# Changing a nanobody against DNA ligase LigA

The target is the NAD-dependent DNA ligase LigA from Polynucleobacter.

Target sequence, possibly a single domain: MAVTKKQTLEELKQLEKKYESLVWYARKSPEQIATFPRLQDAIDRVEQQYPNETADLRSARTGDWSHGFNSGMLAATRLAQELMKFEPEVAYVNFPDLMT

Starting nanobody, numbered sequentially along the chain: QVQLQESGGGLVQAGGSLRLSCAASGSISGYLALGWYRQAPGKQRELVAAIFPFDITEYANSVKGRFTISRDNAANTVYLQMNSLKPEDTAVYYCNVVLDYDSGRDVDYWGQGTQVTVSS

Folding the sequences together gives this model.
């Protein structure tokens, strides 16, 4: 399968944006909101954009695991973008064993 | 660590305009809040304008409709456009950047300030 470096970087940027928003969301504290009440508007926007993922973060049962997953995904997507600096502009993905 | 340098202050007649800039020495992309504060002699420092993620803004009532805060993440710079300036806007203006670090600590960075003087 042929992919362009530009297409891959754009997909990675979108994933990074998602996980940055979710990591940011999980770390908001009542003290921060009391200091900057308009942060609630930003919180509401993340909940509108990612309703299932933010619900998982609010749940006492799943919240810690979800935050760990989102943090790991954020780190991984950032690392992948750094590694892409060394890839050719067009690459052929040779993962037939992984796809089968 | 982030260092902040304000510029764009000066002397201006009432009704005039100034644009303040705050250049950061490092990335501000992880910000919790970006803001401008001011302090007139003998008064407490007060919030003038703040910008939060997703371009959510807050303004002091005394500056609403006259001042606009903005940011340029590529330039690591925060701006304050000040229009229809009044003598009571005379103060030292400070840039503030609050970063929400991964360790769960918020860290405040402050500039040294730039003087704005509005003459009648």
């Amino acid at each position: 399968m042929a992919v362009t470096k530009k297409q891959t970087l754009e997909e990675l940027k979108q994933l990074e944006k998602k996980y940055e928003s979710l990591v940011w969301y999980a770390r908001k504290s009542p003290e921060q909101i009391a200091t900057f009440p308009r942060l609630q508007d930003a919180i509401d926007r993340v909940e509108q954009q990612y309703p299932n993922e933010t619900a998982d973060l609010r749940s006492a049962r799943t919240g810690d695991w979800s935050h760990g997953f989102n943090s790991g995904m954020l780190a991984a997507t950032r690392l992948a973008q750094e590694l892409m600096k060394f890839e050719p502009e067009v690459a052929y993905v040779n993962f037939p064993d992984l796809m089968t | 660590q982030v260092q902040l340098q304000e510029s764009g202050g000066g002397l201006v007649q009432a009704g005039g305009s100034l644009r303040l800039s705050c250049a950061a020495s490092g990335s501000i992309s992880g910000y919790l809040a970006l803001g401008w504060y001011r302090q007139a002699p003998g008064k407490q420092r007060e919030l003038v304008a703040a910008i939060f993620p997703f371009d959510i803004t807050e303004y002091a009532n005394s500056v609403k409709g006259r001042f606009t805060i903005s940011r340029d993440n590529a330039a690591n710079t925060v701006y304050l456009q000040m229009n229809s300036l009044k003598p009571e806007d005379t103060a030292v203006y400070y840039c503030n950047v609050v970063l929400d670090y991964d360790s769960g600590r918020d860290v405040d960075y402050w500039g040294q300030g730039t003087q704005v003087t509005v003459s009648s």

All structures and binding outcomes here are predictions, not measurements.

1. The first mutant carries F52Y and I56V in CDR2, and computed binding goes up. The starting nanobody has no reliable placement, but now Y52 rests against target F36, R38 and L39, and V56 against target R38, D41, A42 and R45. The added hydroxyl, the shorter branched side chain or both may improve the fit. This mutant becomes the incumbent, the design that new mutants are built on and compared with.

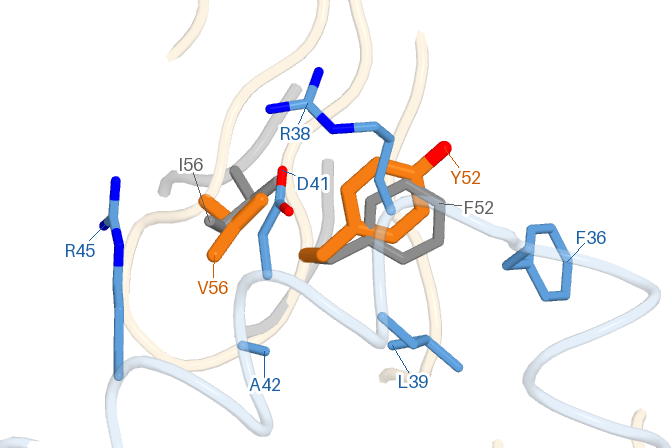
F52Y and I56V beside target F36, R38, L39 and R45, with old side chains gray, new ones orange and target residues blue. Only one of the repeated predictions is pictured each time, with dashes for its possible hydrogen bonds; the discussion ignores those that don't recur across predictions.

2. With L32Q in CDR1 and P53E and E58G in CDR2, computed binding falls sharply. In the incumbent, L32 meets target F36 and L39, P53 meets target W24, and E58 lies against target R38. The mutant has no dependable pose, plausibly because polar side chains suit that hydrophobic patch poorly.

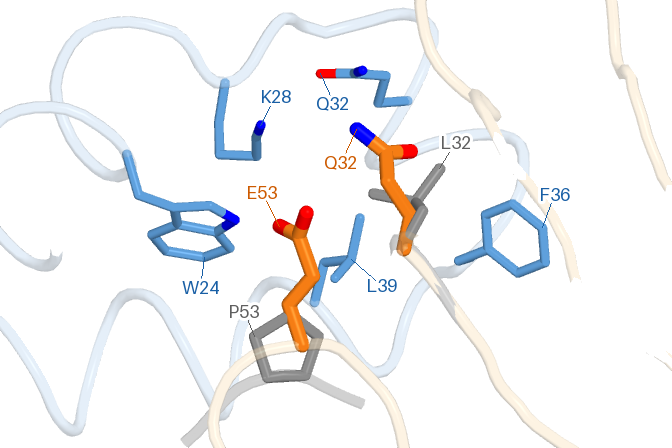
L32Q and P53E laid onto the incumbent's pose, near target W24, F36 and L39.

3. Y52V and D55L in CDR2 make the nanobody far less likely to bind, by the model, which cannot place it with confidence. Valine may be too short to replace the tyrosine ring against target F36, R38 and L39. Binder D55 has a backbone hydrogen bond to target R45, so the role of its side chain is less clear.

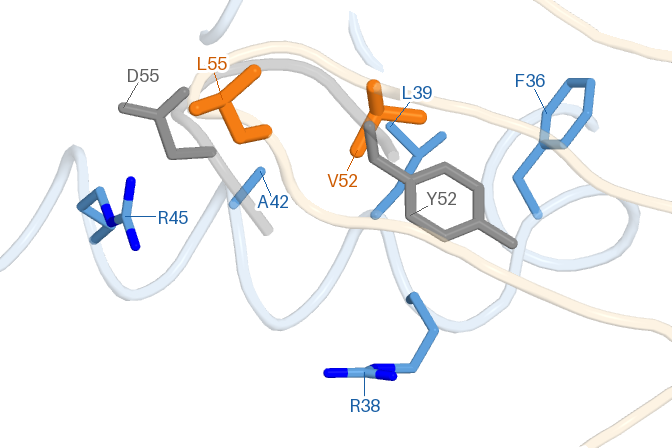
Y52V and D55L with target F36, R38, L39 and R45.

4. Computed binding goes down with Y52M and F54Y in CDR2 and Y101N in CDR3. No clear pose emerges. Methionine removes the ring beside target F36, while Y54 adds a hydroxyl where F54 nestles among target S21, W24 and V46. Either could disturb packing. Binder Y101 only grazes target R27, making its replacement a less obvious cause.

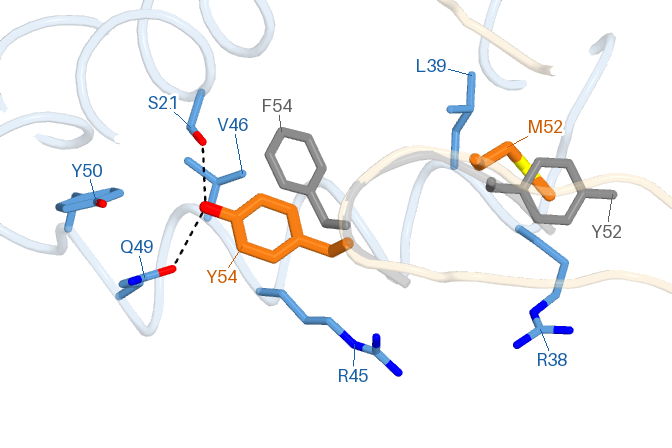
Y52M and F54Y with target S21, R38, L39 and V46.

5. Combining Y52G, F54Y and E58K sends computed binding far down and leaves the placement uncertain. Glycine removes the whole side chain that covers target F36, R38 and L39. Lysine puts a positive charge where E58 lies against target R38, and the two may repel.

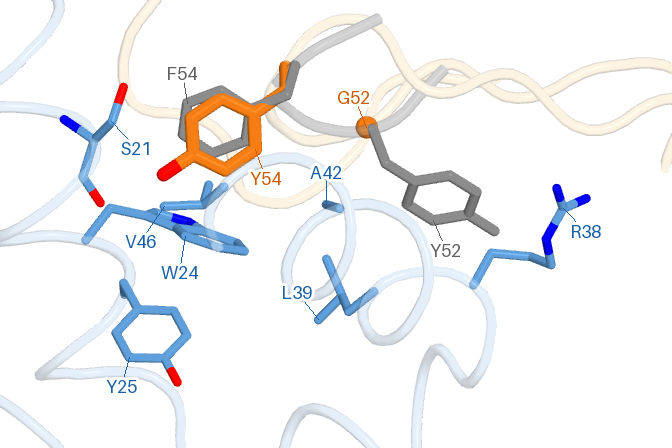
Y52G and F54Y overlaid on the incumbent's pose, near target W24, R38, L39 and V46.

6. The F54I and E58L mutant is less likely to bind, by the model. It keeps Y52 yet lacks a reliable pose, so that tyrosine alone is not enough. Branched isoleucine may fit poorly among target S21, W24 and V46, and leucine removes a negative charge beside target R38.

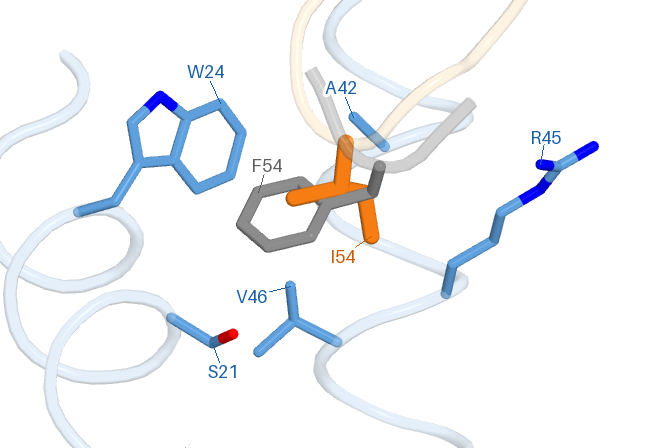
F54I laid onto the incumbent's pose, among target S21, W24 and V46.

7. L32F, Y52R and Y101V, one change in each CDR, lower computed binding greatly. The model finds no convincing placement. Binder L32 and Y52 share target F36 and L39, so phenylalanine may crowd that patch, while arginine would bring a like charge close to target R38.

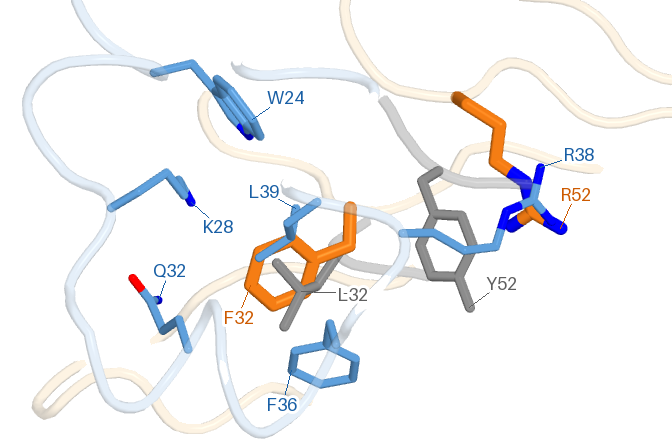
L32F and Y52R with target W24, F36, R38 and L39.

8. With G30N, F54M and Y101L, one change in each CDR, computed binding goes up. Where F54 touches target S21, W24 and V46, M54 lies along target A42, R45 and V46, keeping the backbone hydrogen bond to R45. A flexible chain may follow this helix better than a ring. Binder L101 gains a backbone hydrogen bond to target R27, while N30 has no steady partner. Elsewhere, binder L32 reaches target W24, and binder D100 loses its salt bridge to target K28. The credit cannot be divided, and all three changes pass into the new incumbent.

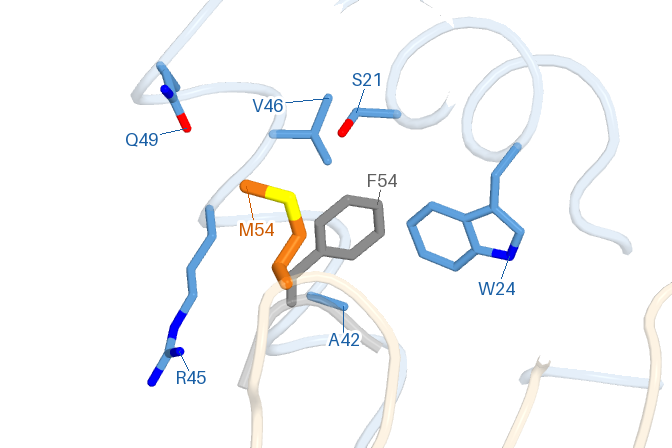
F54M with target S21, W24, A42, R45 and V46.

9. Y52F, M54F and V56I restore the starting CDR2, and computed binding drops steeply. The incumbent's packing along target F36 to V46 gives way to an uncertain pose. Binder N30 and L101 are still present, so they evidently cannot sustain the predicted interface with the original loop.

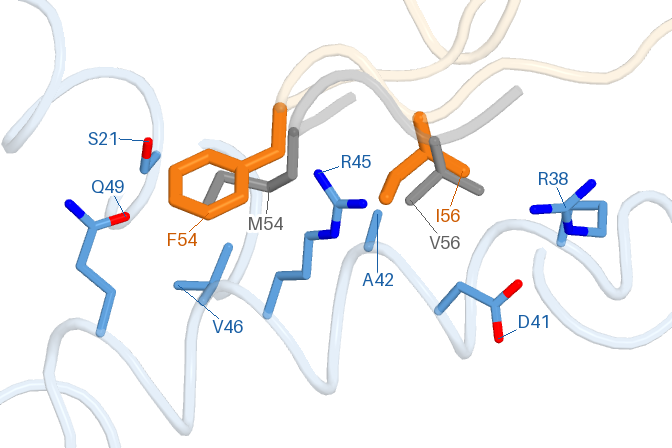
M54F and V56I with target R38, D41, A42, R45 and V46.

10. Y31I in CDR1, with D100W and D106T in CDR3, makes the nanobody far more likely to bind, by the model. Binder D100 has a salt bridge to target R27 and a hydrogen bond to target Q32; W100 instead lies against target V23 and W24. Burying that hydrophobic surface may outweigh the lost polar bonds. Binder T106 settles on target Q32, which D106 only brushes, and I31 lightly touches target E20. Binder N30 gains hydrogen bonds to target E20 and R78, and P53 reaches target A42, although L101 loses its bond to target R27. This mutant becomes the incumbent.

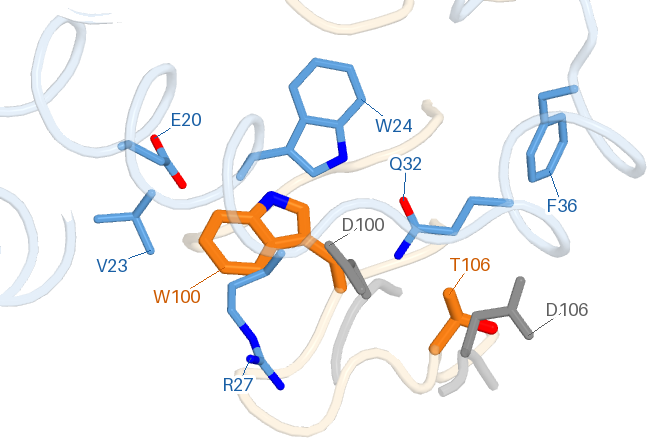
D100W and D106T with target V23, W24, R27 and Q32.

11. Computed binding falls a long way with L32S, Y52W and the CDR3 change S103Y. Binder L32 touches target W24, Q32, F36 and L39, whereas the small, polar serine holds none of them. W52 keeps target F36 and R38 but misses L39, and Y103 finds no steady partner. Uncovering the hydrophobic patch is a likely cost, along with the lost bond from binder N30 to target R78.

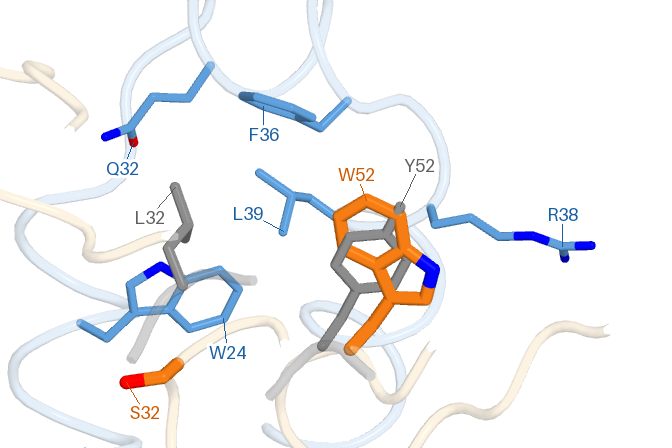
L32S and Y52W with target W24, Q32, F36, R38 and L39.

12. Pairing L32H with Y52W leaves the nanobody much less likely to bind, by the model, and without a trustworthy pose. Histidine is more polar than leucine and tryptophan is bulkier than tyrosine, so either may spoil the shared fit over target F36 and L39.

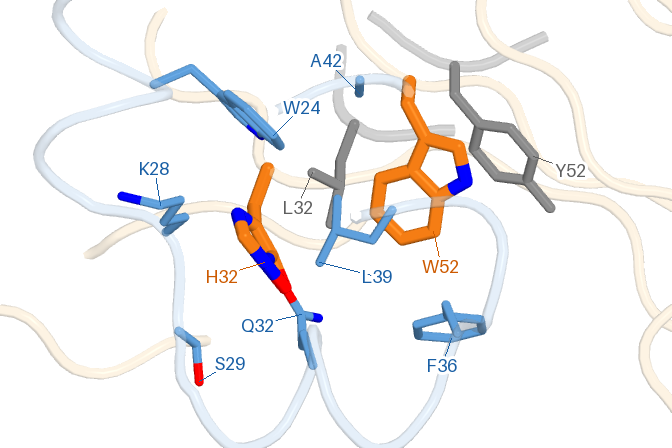
L32H and Y52W with target W24, Q32, F36 and L39.

13. Y52I, D55Y and the CDR3 change G104K bring computed binding sharply down. I52 misses target L39. Y55 trades a salt bridge with target K17 for packing there and a hydrogen bond to target E20. New salt bridges join binder K104 to target E31 and binder E58 to target R38. However, the pose shifts, separating binder N30 from target E20 and R78, and binder L32 from target W24. The new contacts apparently do not repay these losses.

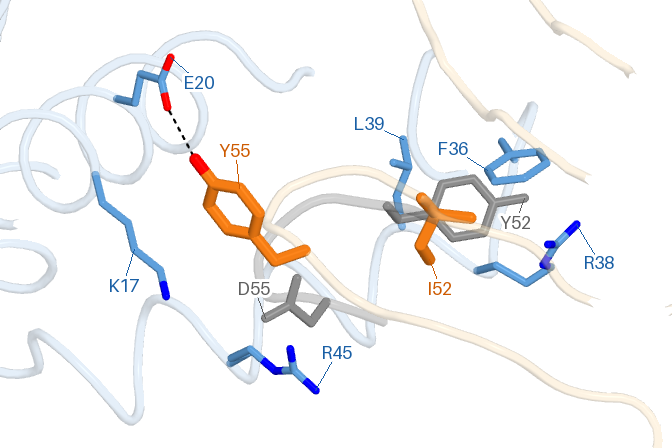
Y52I and D55Y with target K17, E20, F36, R38 and L39.

14. The mutant with S29D in CDR1, Y52I and M54W is far less likely to bind, by the model. Its placement is unresolved. Aspartate may be repelled by target E16 and E20, isoleucine removes the ring beside target F36, and tryptophan may be too large for methionine's place along target A42, R45, V46 and Q49.

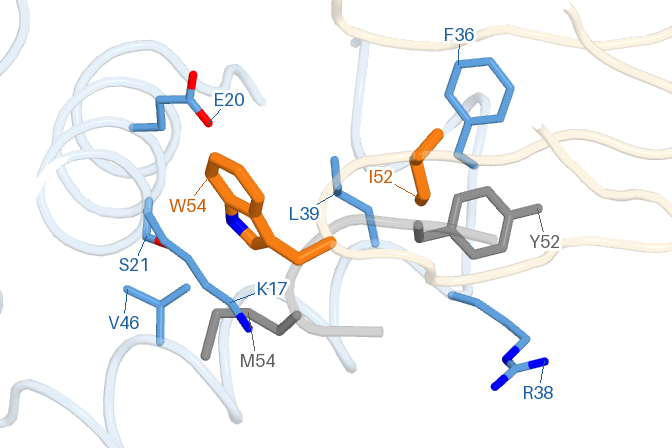
Y52I and M54W with target S21, F36, R38, L39 and V46.

15. After S29Q and N30L in CDR1, computed binding goes down heavily. Q29 makes a backbone hydrogen bond to target R78, but L30 gives up asparagine's bonds to target E20 and R78 and lies on target V23, W24 and R27. Binder W100 loses target V23 while gaining target R27 and Q32, suggesting that the leucine competes for its site.

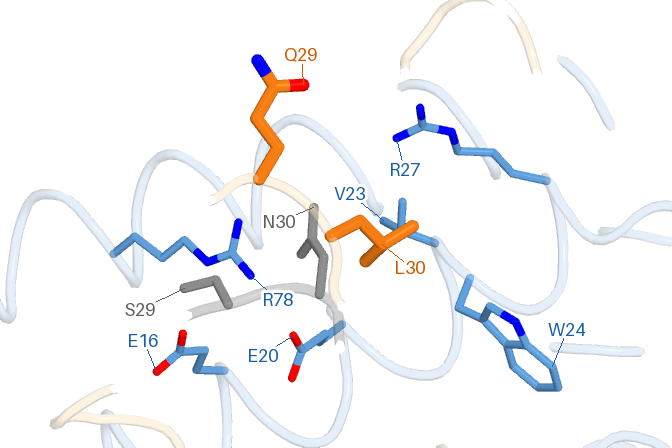
S29Q and N30L with target E20, V23, W24, R27 and R78.

16. L32I and Y52S produce a large fall in computed binding, with no reliable pose. Serine keeps a hydroxyl but lacks the ring that spans target F36, R38 and L39. Isoleucine stays hydrophobic, though its different branching may fit the patch around target W24 less well.

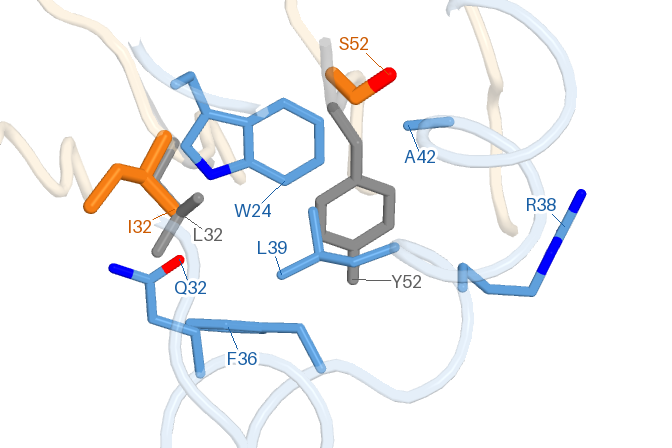
L32I and Y52S overlaid on the incumbent's pose, near target W24, F36, R38 and L39.

The best design is mutant 10, which carries G30N, Y31I, F52Y, F54M, I56V, D100W, Y101L and D106T. It has a confidently predicted interface and is far more likely to bind than the start, by the model.

Final sequence: QVQLQESGGGLVQAGGSLRLSCAASGSISNILALGWYRQAPGKQRELVAAIYPMDVTEYANSVKGRFTISRDNAANTVYLQMNSLKPEDTAVYYCNVVLWLDSGRTVDYWGQGTQVTVSS

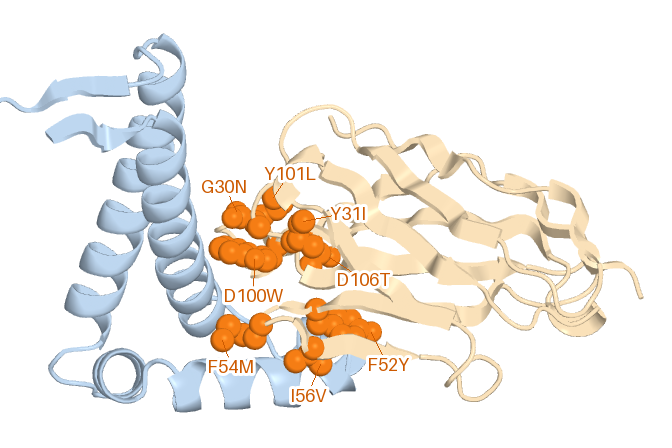
The final complex, with the target pale blue, the binder pale orange and side chains that differ from the start as orange spheres.

The predictions favor a binder that covers the target's hydrophobic V23, W24, F36 and L39. Leucine at binder position 32, tyrosine at 52, proline at 53 and tryptophan at 100 supply most of that cover. Along the target helix from R38 to Q49, they favor a flexible methionine at 54 and a compact valine at 56. Polar contacts complete the site: binder N30 bonds to target E20 and R78, binder D55 pairs with target K17, and backbone hydrogen bonds engage target R27, R38 and R45.

The predictions disfavor combinations that replace binder L32 or Y52, put a ring back at 54, make position 30 hydrophobic, or risk like charges beside target R38 or E20. Because every mutant combines changes, these preferences for single positions remain inferences.